User: How does this 74-residue minibinder sit on its target, an HTH marR-type domain-containing protein from Hyphomicrobiales?

Starting design: MIKLTEEDREFIAEFARDNPEIVEAVAEYAAAIGESEEADEAVKAVLDGDADDETYAYVWDLMFEADDYLYYRQ

Target: MKDPIAKTIGYRLNHAARLQRALSARLLADLGLFPGQEAVLKLLSEHDGRTMGDLAAALRVRPPTASKTIARLTTQGLVERRATDGDGRLVRVFLTSAGRERGQGVDGVWEALEAEIVDGLDAKERKRLRKLLRKVEKSLAAKLGADHGGDDEAEHAEDDDEG

Predicted structure:
Amino acid sequence: MKDPIAKTIGYRLNHAARLQRALSARLLADLGLFPGQEAVLKLLSEHDGRTMGDLAAALRVRPPTASKTIARLTTQGLVERRATDGDGRLVRVFLTSAGRERGQGVDGVWEALEAEIVDGLDAKERKRLRKLLRKVEKSLAAKLGADHGGDDEAEHAEDDDEG
Amino acid sequence: MIKLTEEDREFIAEFARDNPEIVEAVAEYAAAIGESEEADEAVKAVLDGDADDETYAYVWDLMFEADDYLYYRQ
Repeated sequence: MKDPIAKTIGYRLNHAARLQRALSARLLADLGLFPGQEAVLKLLSEHDGRTMGDLAAALRVRPPTASKTIARLTTQGLVERRATDGDGRLVRVFLTSAGRERGQGVDGVWEALEAEIVDGLDAKERKRLRKLLRKVEKSLAAKLGADHGGDDEAEHAEDDDEG
Repeated sequence: MIKLTEEDREFIAEFARDNPEIVEAVAEYAAAIGESEEADEAVKAVLDGDADDETYAYVWDLMFEADDYLYYRQ
């Protein structure tokens, strides 16, 4: 089986992902956000008051990267840190009102990004592509021994998402 | 067009200076995605203080993504 590298699924996947990240970074910059910061805002909007350790694990980055990301959000006034009651050893991160407002803008970025990604695809193509990508992702995660937490549970009976 | 404040640029450069292990990870990650030469030049420009705003933003993205990339290689 002889395919040029550019015709492989692996190359297409990698190249599309790079283009998507570039477009995402451009859209996030309009909100004054670095890549990674939008994920923190989303995680906190779903469950406020997470610990630094929980945020690092959810972002899949090491503590220095998580700490720096959160420090910038703090400087921007979008989050604040609070010590847990009475002890002071465990620090939790909370959205400010400005952070909640900025997080609504992030939802718009994700909607715009998704719209750009699927622009050339009809509804049937979108559904099939999503299923195929999910299969590839699951296969690769298993080969790497990765644990994505709740991400793999999205394969239950809700695959009739017609937009 | 990406526009950064001087504080943003120093934030990125300081992180790179303070985390040489992540900068080494950028080289591995960039090779894996076929961007070795571009990434090496961009990192050098940021560390030398001779980069434009798009180069700073590119380097931050690389450092964040490289950290995620290495998470799976443990």

Advisor: It binds in the model mainly through helices 1 and 4. The binder's L4, D8, F11, I12 and W60 gather around target F34, while its F15 and F64 cover the region around target T65. Its acidic D8, E14, D67 and D68 pair with target R72, K68, R62 and R60, respectively. All structures and mutation effects here are computed, not measured in an experiment.

User: What does the binder mutation F64->S do in helix 4?

Advisor: Predicted binding is far weaker than for the starting design. The phenylalanine lies against target G36, V61 and T65, and with serine the binder has no reliable placement. A small polar side chain probably leaves that surface uncovered.

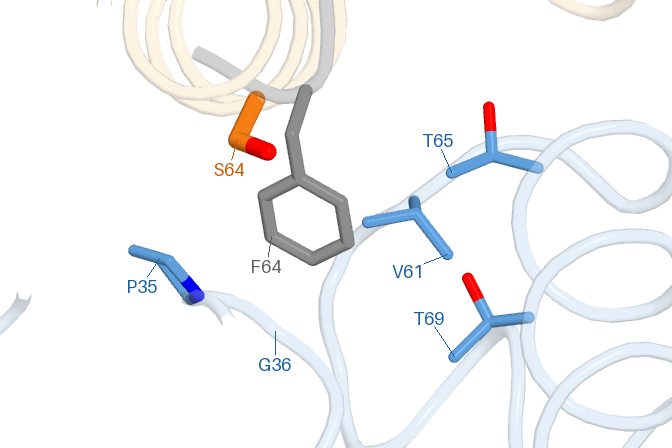
F64->S near target G36, V61 and T65, with the old side chain gray, the new one orange and target residues blue. In every panel, a dashed line is a polar contact in that particular model; the text goes by what most predictions agree on, which may be fewer bonds.

User: And F64->L?

Advisor: It comes out behind the start in the prediction. Leucine is hydrophobic, yet the binding position is again uncertain, which suggests that this patch needs the size or flat shape of the ring.

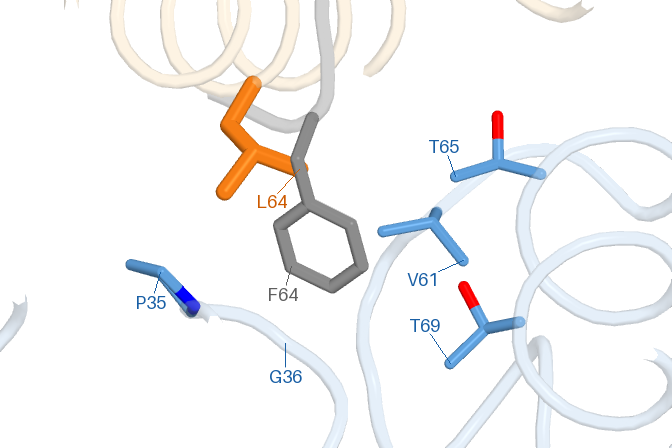
F64->L beside target G36, V61 and T65.

User: What about F64->D?

Advisor: The modelled interaction gets weaker, so the start remains the current lead. No dependable complex emerges. Putting a charge where the ring meets target G36 and V61 is plausibly costly.

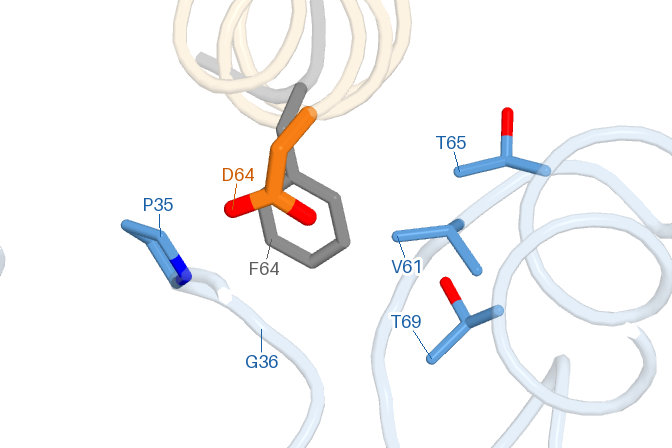
F64->D with target G36, V61 and T65.

User: How does I33->L in helix 2 fare?

Advisor: Predicted binding is about the same, and I33 stays. Its backbone hydrogen bond to target R18 gives way to glancing contact with target N14 and R18, while binder Y71 picks up packing on target V61. The choice between these similar side chains seems to matter little.

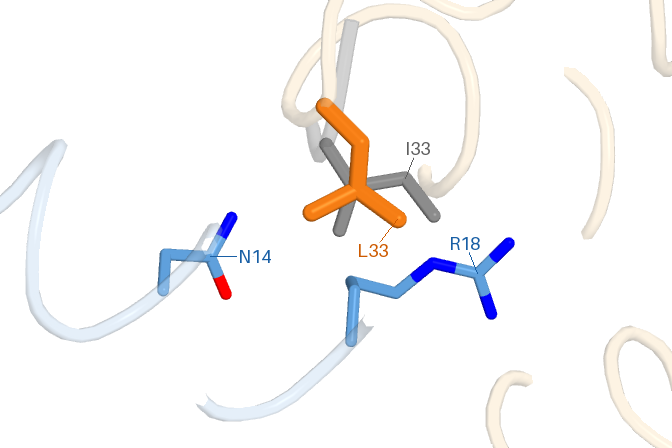
I33->L near target N14 and R18.

User: What happens with I22->W, in the same helix?

Advisor: This step falls behind in the prediction. Isoleucine only grazes target R62 and T65, and the tryptophan variant cannot be placed with confidence. There may be too little room for its large ring.

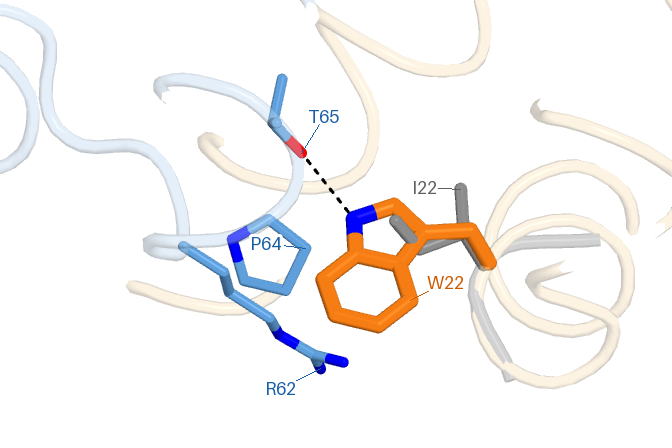
I22->W beside target R62, P64 and T65.

User: And F15->M + I22->F + W60->Y + L70->D?

Advisor: The modelled interaction gets much weaker, with no trustworthy arrangement. In the current lead, F15 rests on target P64, T65 and K68, while W60 meets target F34 and K68 and hydrogen-bonds to the P35 backbone. Binder I22 and L70 hardly reach the target, so losing the original rings is a likely cause, though the mutations cannot be separated.

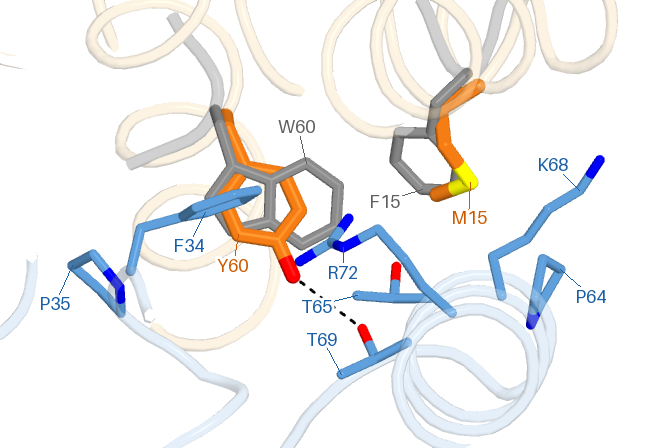
W60->Y and F15->M among target F34, P35, P64, T65 and K68.

User: What does A57->Y do in helix 4?

Advisor: Predicted binding is stronger, and this becomes the current lead. Alanine has no lasting contact, whereas tyrosine reaches target A25, A29, F34 and P35 and hydrogen-bonds to the backbone of target L33. Its ring appears to suit this nonpolar patch, with a hydroxyl available for exposed backbone.

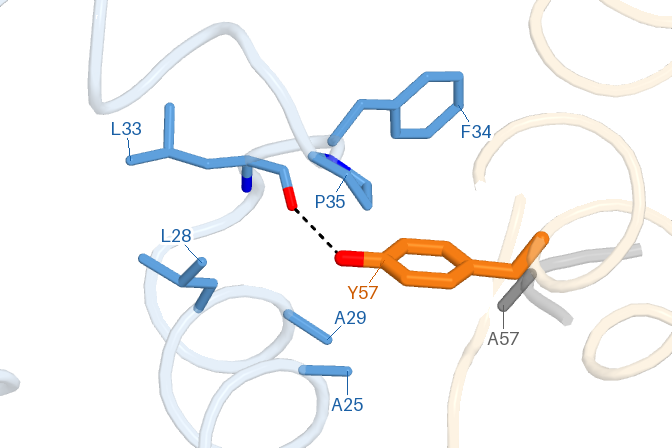
A57->Y with target A25, A29, L33, F34 and P35.

User: How about D8->Y + F15->N + N19->M + E21->Q?

Advisor: It comes out far behind the current lead in the prediction, and its position on the target is unresolved. The step removes the charge pairing binder D8 with target R72, along with the F15 ring. Those losses probably outweigh the changes at binder N19 and E21, which only brush the target.

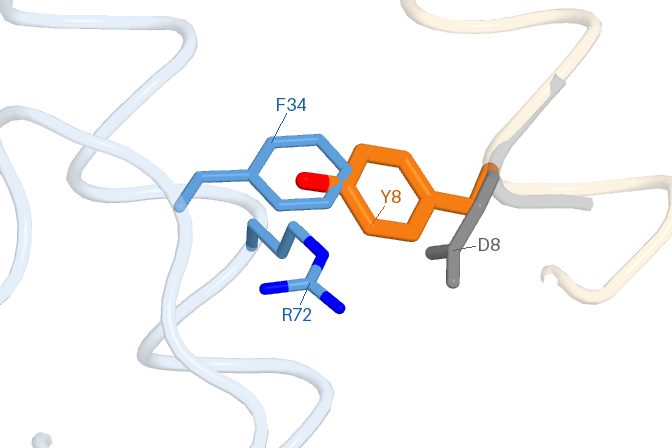
D8->Y near target F34 and R72, with the variant laid onto the earlier design's pose.

User: What about F11->L + E35->G + W60->A + D67->I?

Advisor: Predicted binding is much weaker, and no convincing complex forms. The binder gives up aromatic side chains that lie on target F34, plus the E35 salt bridge to target R18. Isoleucine also cannot reproduce D67's salt bridge to target R62 or its side-chain hydrogen bonding near target T65. Any of these could contribute.

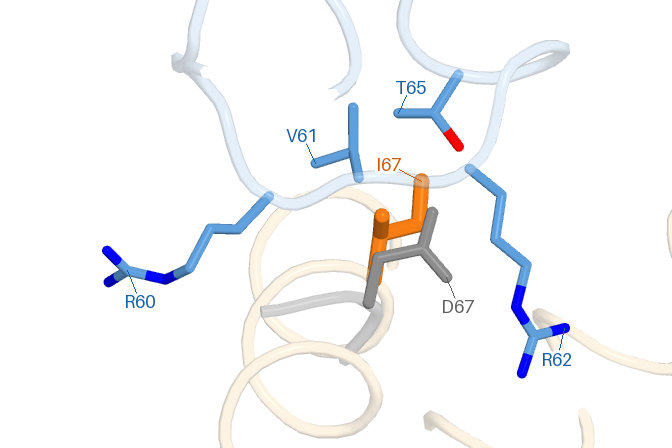
D67->I by target V61, R62 and T65, with the variant superimposed on the earlier design's pose.

User: And F15->M + N19->W + I33->Q + W60->L?

Advisor: The modelled interaction weakens sharply, leaving the binder without a credible placement. Binder N19 and I33 make only marginal contact in the current lead. Methionine and leucine may be poor substitutes for the broad F15 and W60 rings beside target K68, but neither mutation is tested alone.

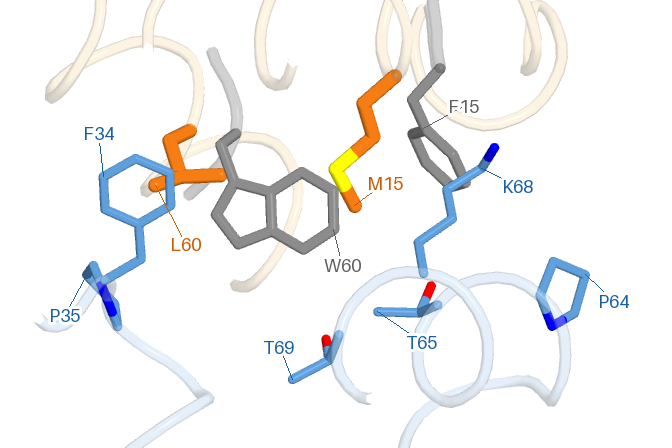
W60->L and F15->M near target F34, P35, P64 and K68.

User: What does D68->Q do in helix 4?

Advisor: It comes out far ahead in the prediction and joins Y57 in the current lead. Aspartate forms a salt bridge with target R60, while glutamine hydrogen-bonds to the backbone of target L59. Elsewhere, binder I33 and D61 gain packing on target R18 and R21, respectively, and Y57 adds a hydrogen bond to the target's A25 backbone. The longer, neutral amide may let the whole helix seat better.

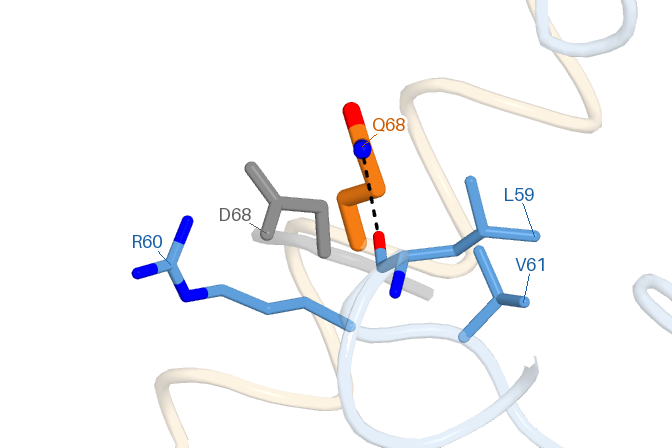
D68->Q beside target L59, R60 and V61.

User: How does D8->G in helix 1 fare?

Advisor: Predicted binding is far weaker. Aspartate leans on target F34 and pairs with target R72, and glycine scarcely reaches either. Packing also disappears between binder F15 and target P64, binder W60 and target K68, and binder D61 and target R21. The missing salt bridge and glycine's flexibility could both loosen the fit.

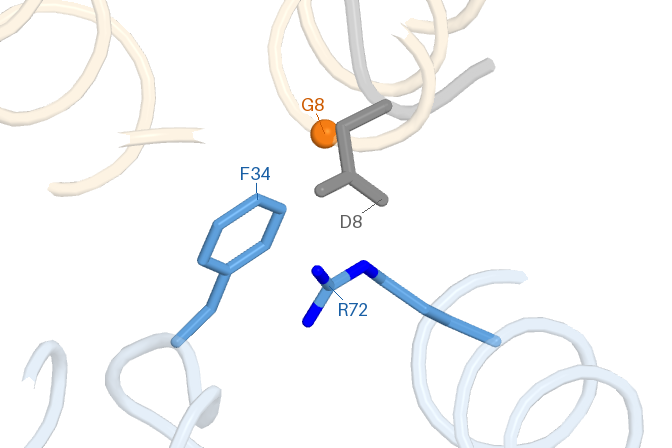
D8->G with target F34 and R72.

User: What about F15->L + Y29->P + D61->E + Y71->F?

Advisor: The modelled interaction gets weaker. Binder L15 retains target P64 and K68 but loses T65, and E61 lacks D61's salt bridge to target R21. Proline replaces a tyrosine with little contact but may strain helix 2, while F71 packs as before. New packing by binder D8, E14 and E21 apparently does not compensate.

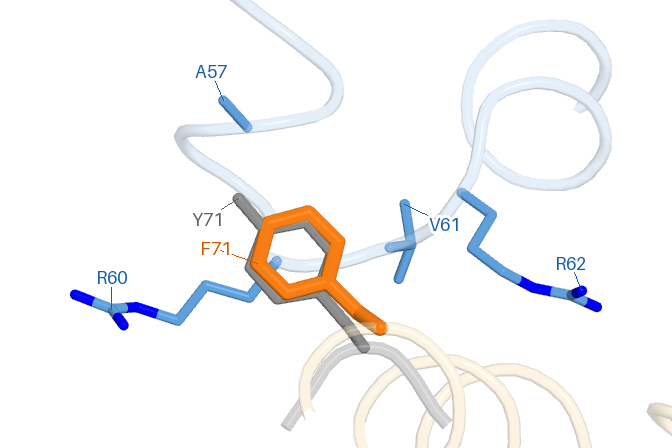
Y71->F, one mutation of this step, near target R60, V61 and R62.

User: And Y57->A?

Advisor: The reversal comes out behind in the prediction. Alanine gives up the packing on target A25, A29, F34 and P35 and the hydrogen bonds to the A25 and L33 backbone. Binder D61 also stops packing against target R21, so the tyrosine may help position its neighbors.

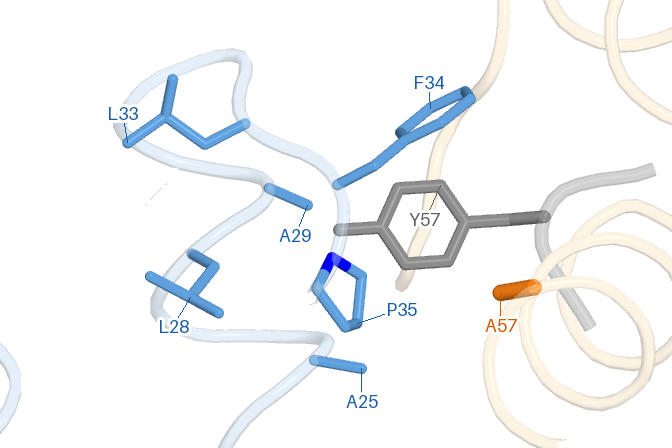
Y57->A beside target A25, A29, L33, F34 and P35.

User: What happens with F15->M + Y57->A + Y58->F + W60->Y?

Advisor: Predicted binding is much weaker. Binder position 57 loses its contacts, and M15 only skims target T65 and K68. Y60 holds on to target F34 and P35 but not K68, while position 58 stays peripheral. Binder E14's salt bridge to target K68 and D61's packing on target P35 also go, though Y72 gains contact with target A146. The drop exceeds that for Y57->A alone, suggesting the other mutations add a cost.

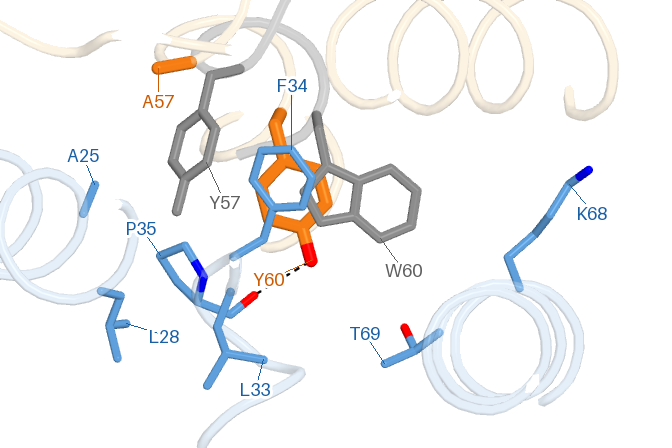
W60->Y and Y57->A among target A25, L33, F34, P35 and K68.

User: How about F11->Y + E35->Q + Y58->M + D61->Q?

Advisor: The modelled interaction gets stronger, and all four mutations enter the current lead. Binder Y11 keeps the ring's packing on target F34, K68 and R72 and adds a hydrogen bond to the K68 backbone. Q35 trades a salt bridge with target R18 for packing there and a hydrogen bond to target R21. Q61 leaves that arginine but stays on target P35, M58 has no persistent contact, and I33 stops packing on target R18. The new hydrogen bonds may explain the gain, but no single mutation can be credited.

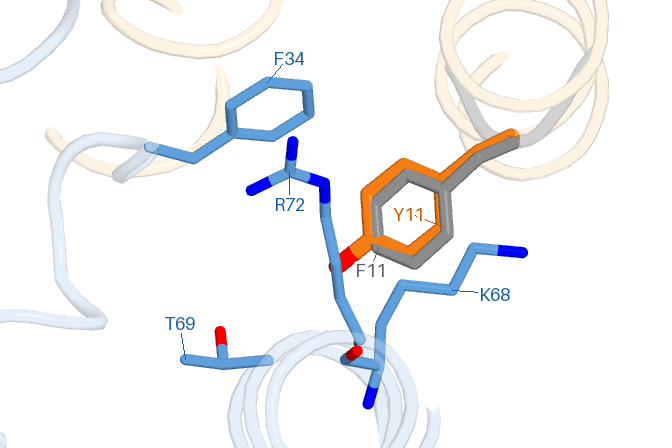
F11->Y with target F34, K68, T69 and R72.

User: What does I2->L + E7->D + E14->R + F64->M do?

Advisor: It lands far behind in the prediction, with no well-defined complex. Binder E14->R puts a positive charge where glutamate pairs with target K68, and F64->M removes the ring covering target G36, V61 and T65. Both are plausible causes. Binder I2 touches target A29 and could also matter, whereas E7 has no consistent contact.

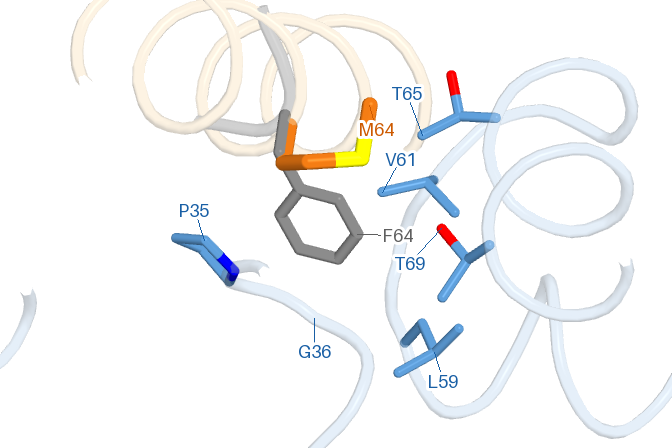
F64->M near target G36, V61 and T65, with the variant overlaid on the earlier design's pose.

User: And Y71->F by itself?

Advisor: Predicted binding is essentially unchanged, so the current lead keeps Y71. Either ring lies against target R60 and V61, which suggests the hydroxyl adds little.

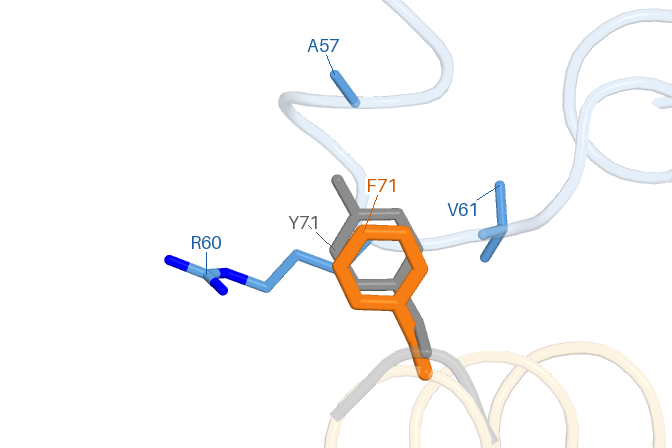
Y71->F beside target A57, R60 and V61.

User: Which design is best overall, and what does this target want from a binder?

Advisor: The best carries F11->Y + E35->Q + A57->Y + Y58->M + D61->Q + D68->Q. Its predicted binding is far stronger than the start's, and its interface is modelled with confidence.

Final design: MIKLTEEDREYIAEFARDNPEIVEAVAEYAAAIGQSEEADEAVKAVLDGDADDETYYMVWQLMFEADQYLYYRQ

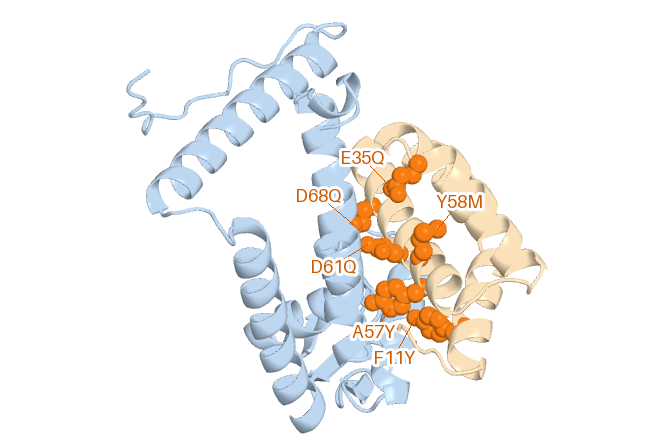
The whole final complex, with the target pale blue, the binder pale orange and side chains that differ from the start as orange spheres.

The predictions favor aromatic coverage of the target's F34 to G36 loop and its V61 to K68 stretch. On the binder, that means phenylalanine at 64 and tyrosine at 57, both supported by single mutations. W60, F15 and Y11 also appear to carry the interface, though the evidence for them comes from contacts and combined steps.

Around those rings, the favored design keeps binder D8, E14 and D67 opposite target R72, K68 and R62. An acid is not always preferred near this basic surface, however: at binder position 68, a glutamine that reaches the target backbone is predicted to do much better than aspartate. Positions 33 and 71 tolerate the conservative swaps tried alone.

The predictions disfavor shrinking the central rings, putting glycine at binder position 8 or tryptophan at 22 and, less certainly, reversing the charge at 14.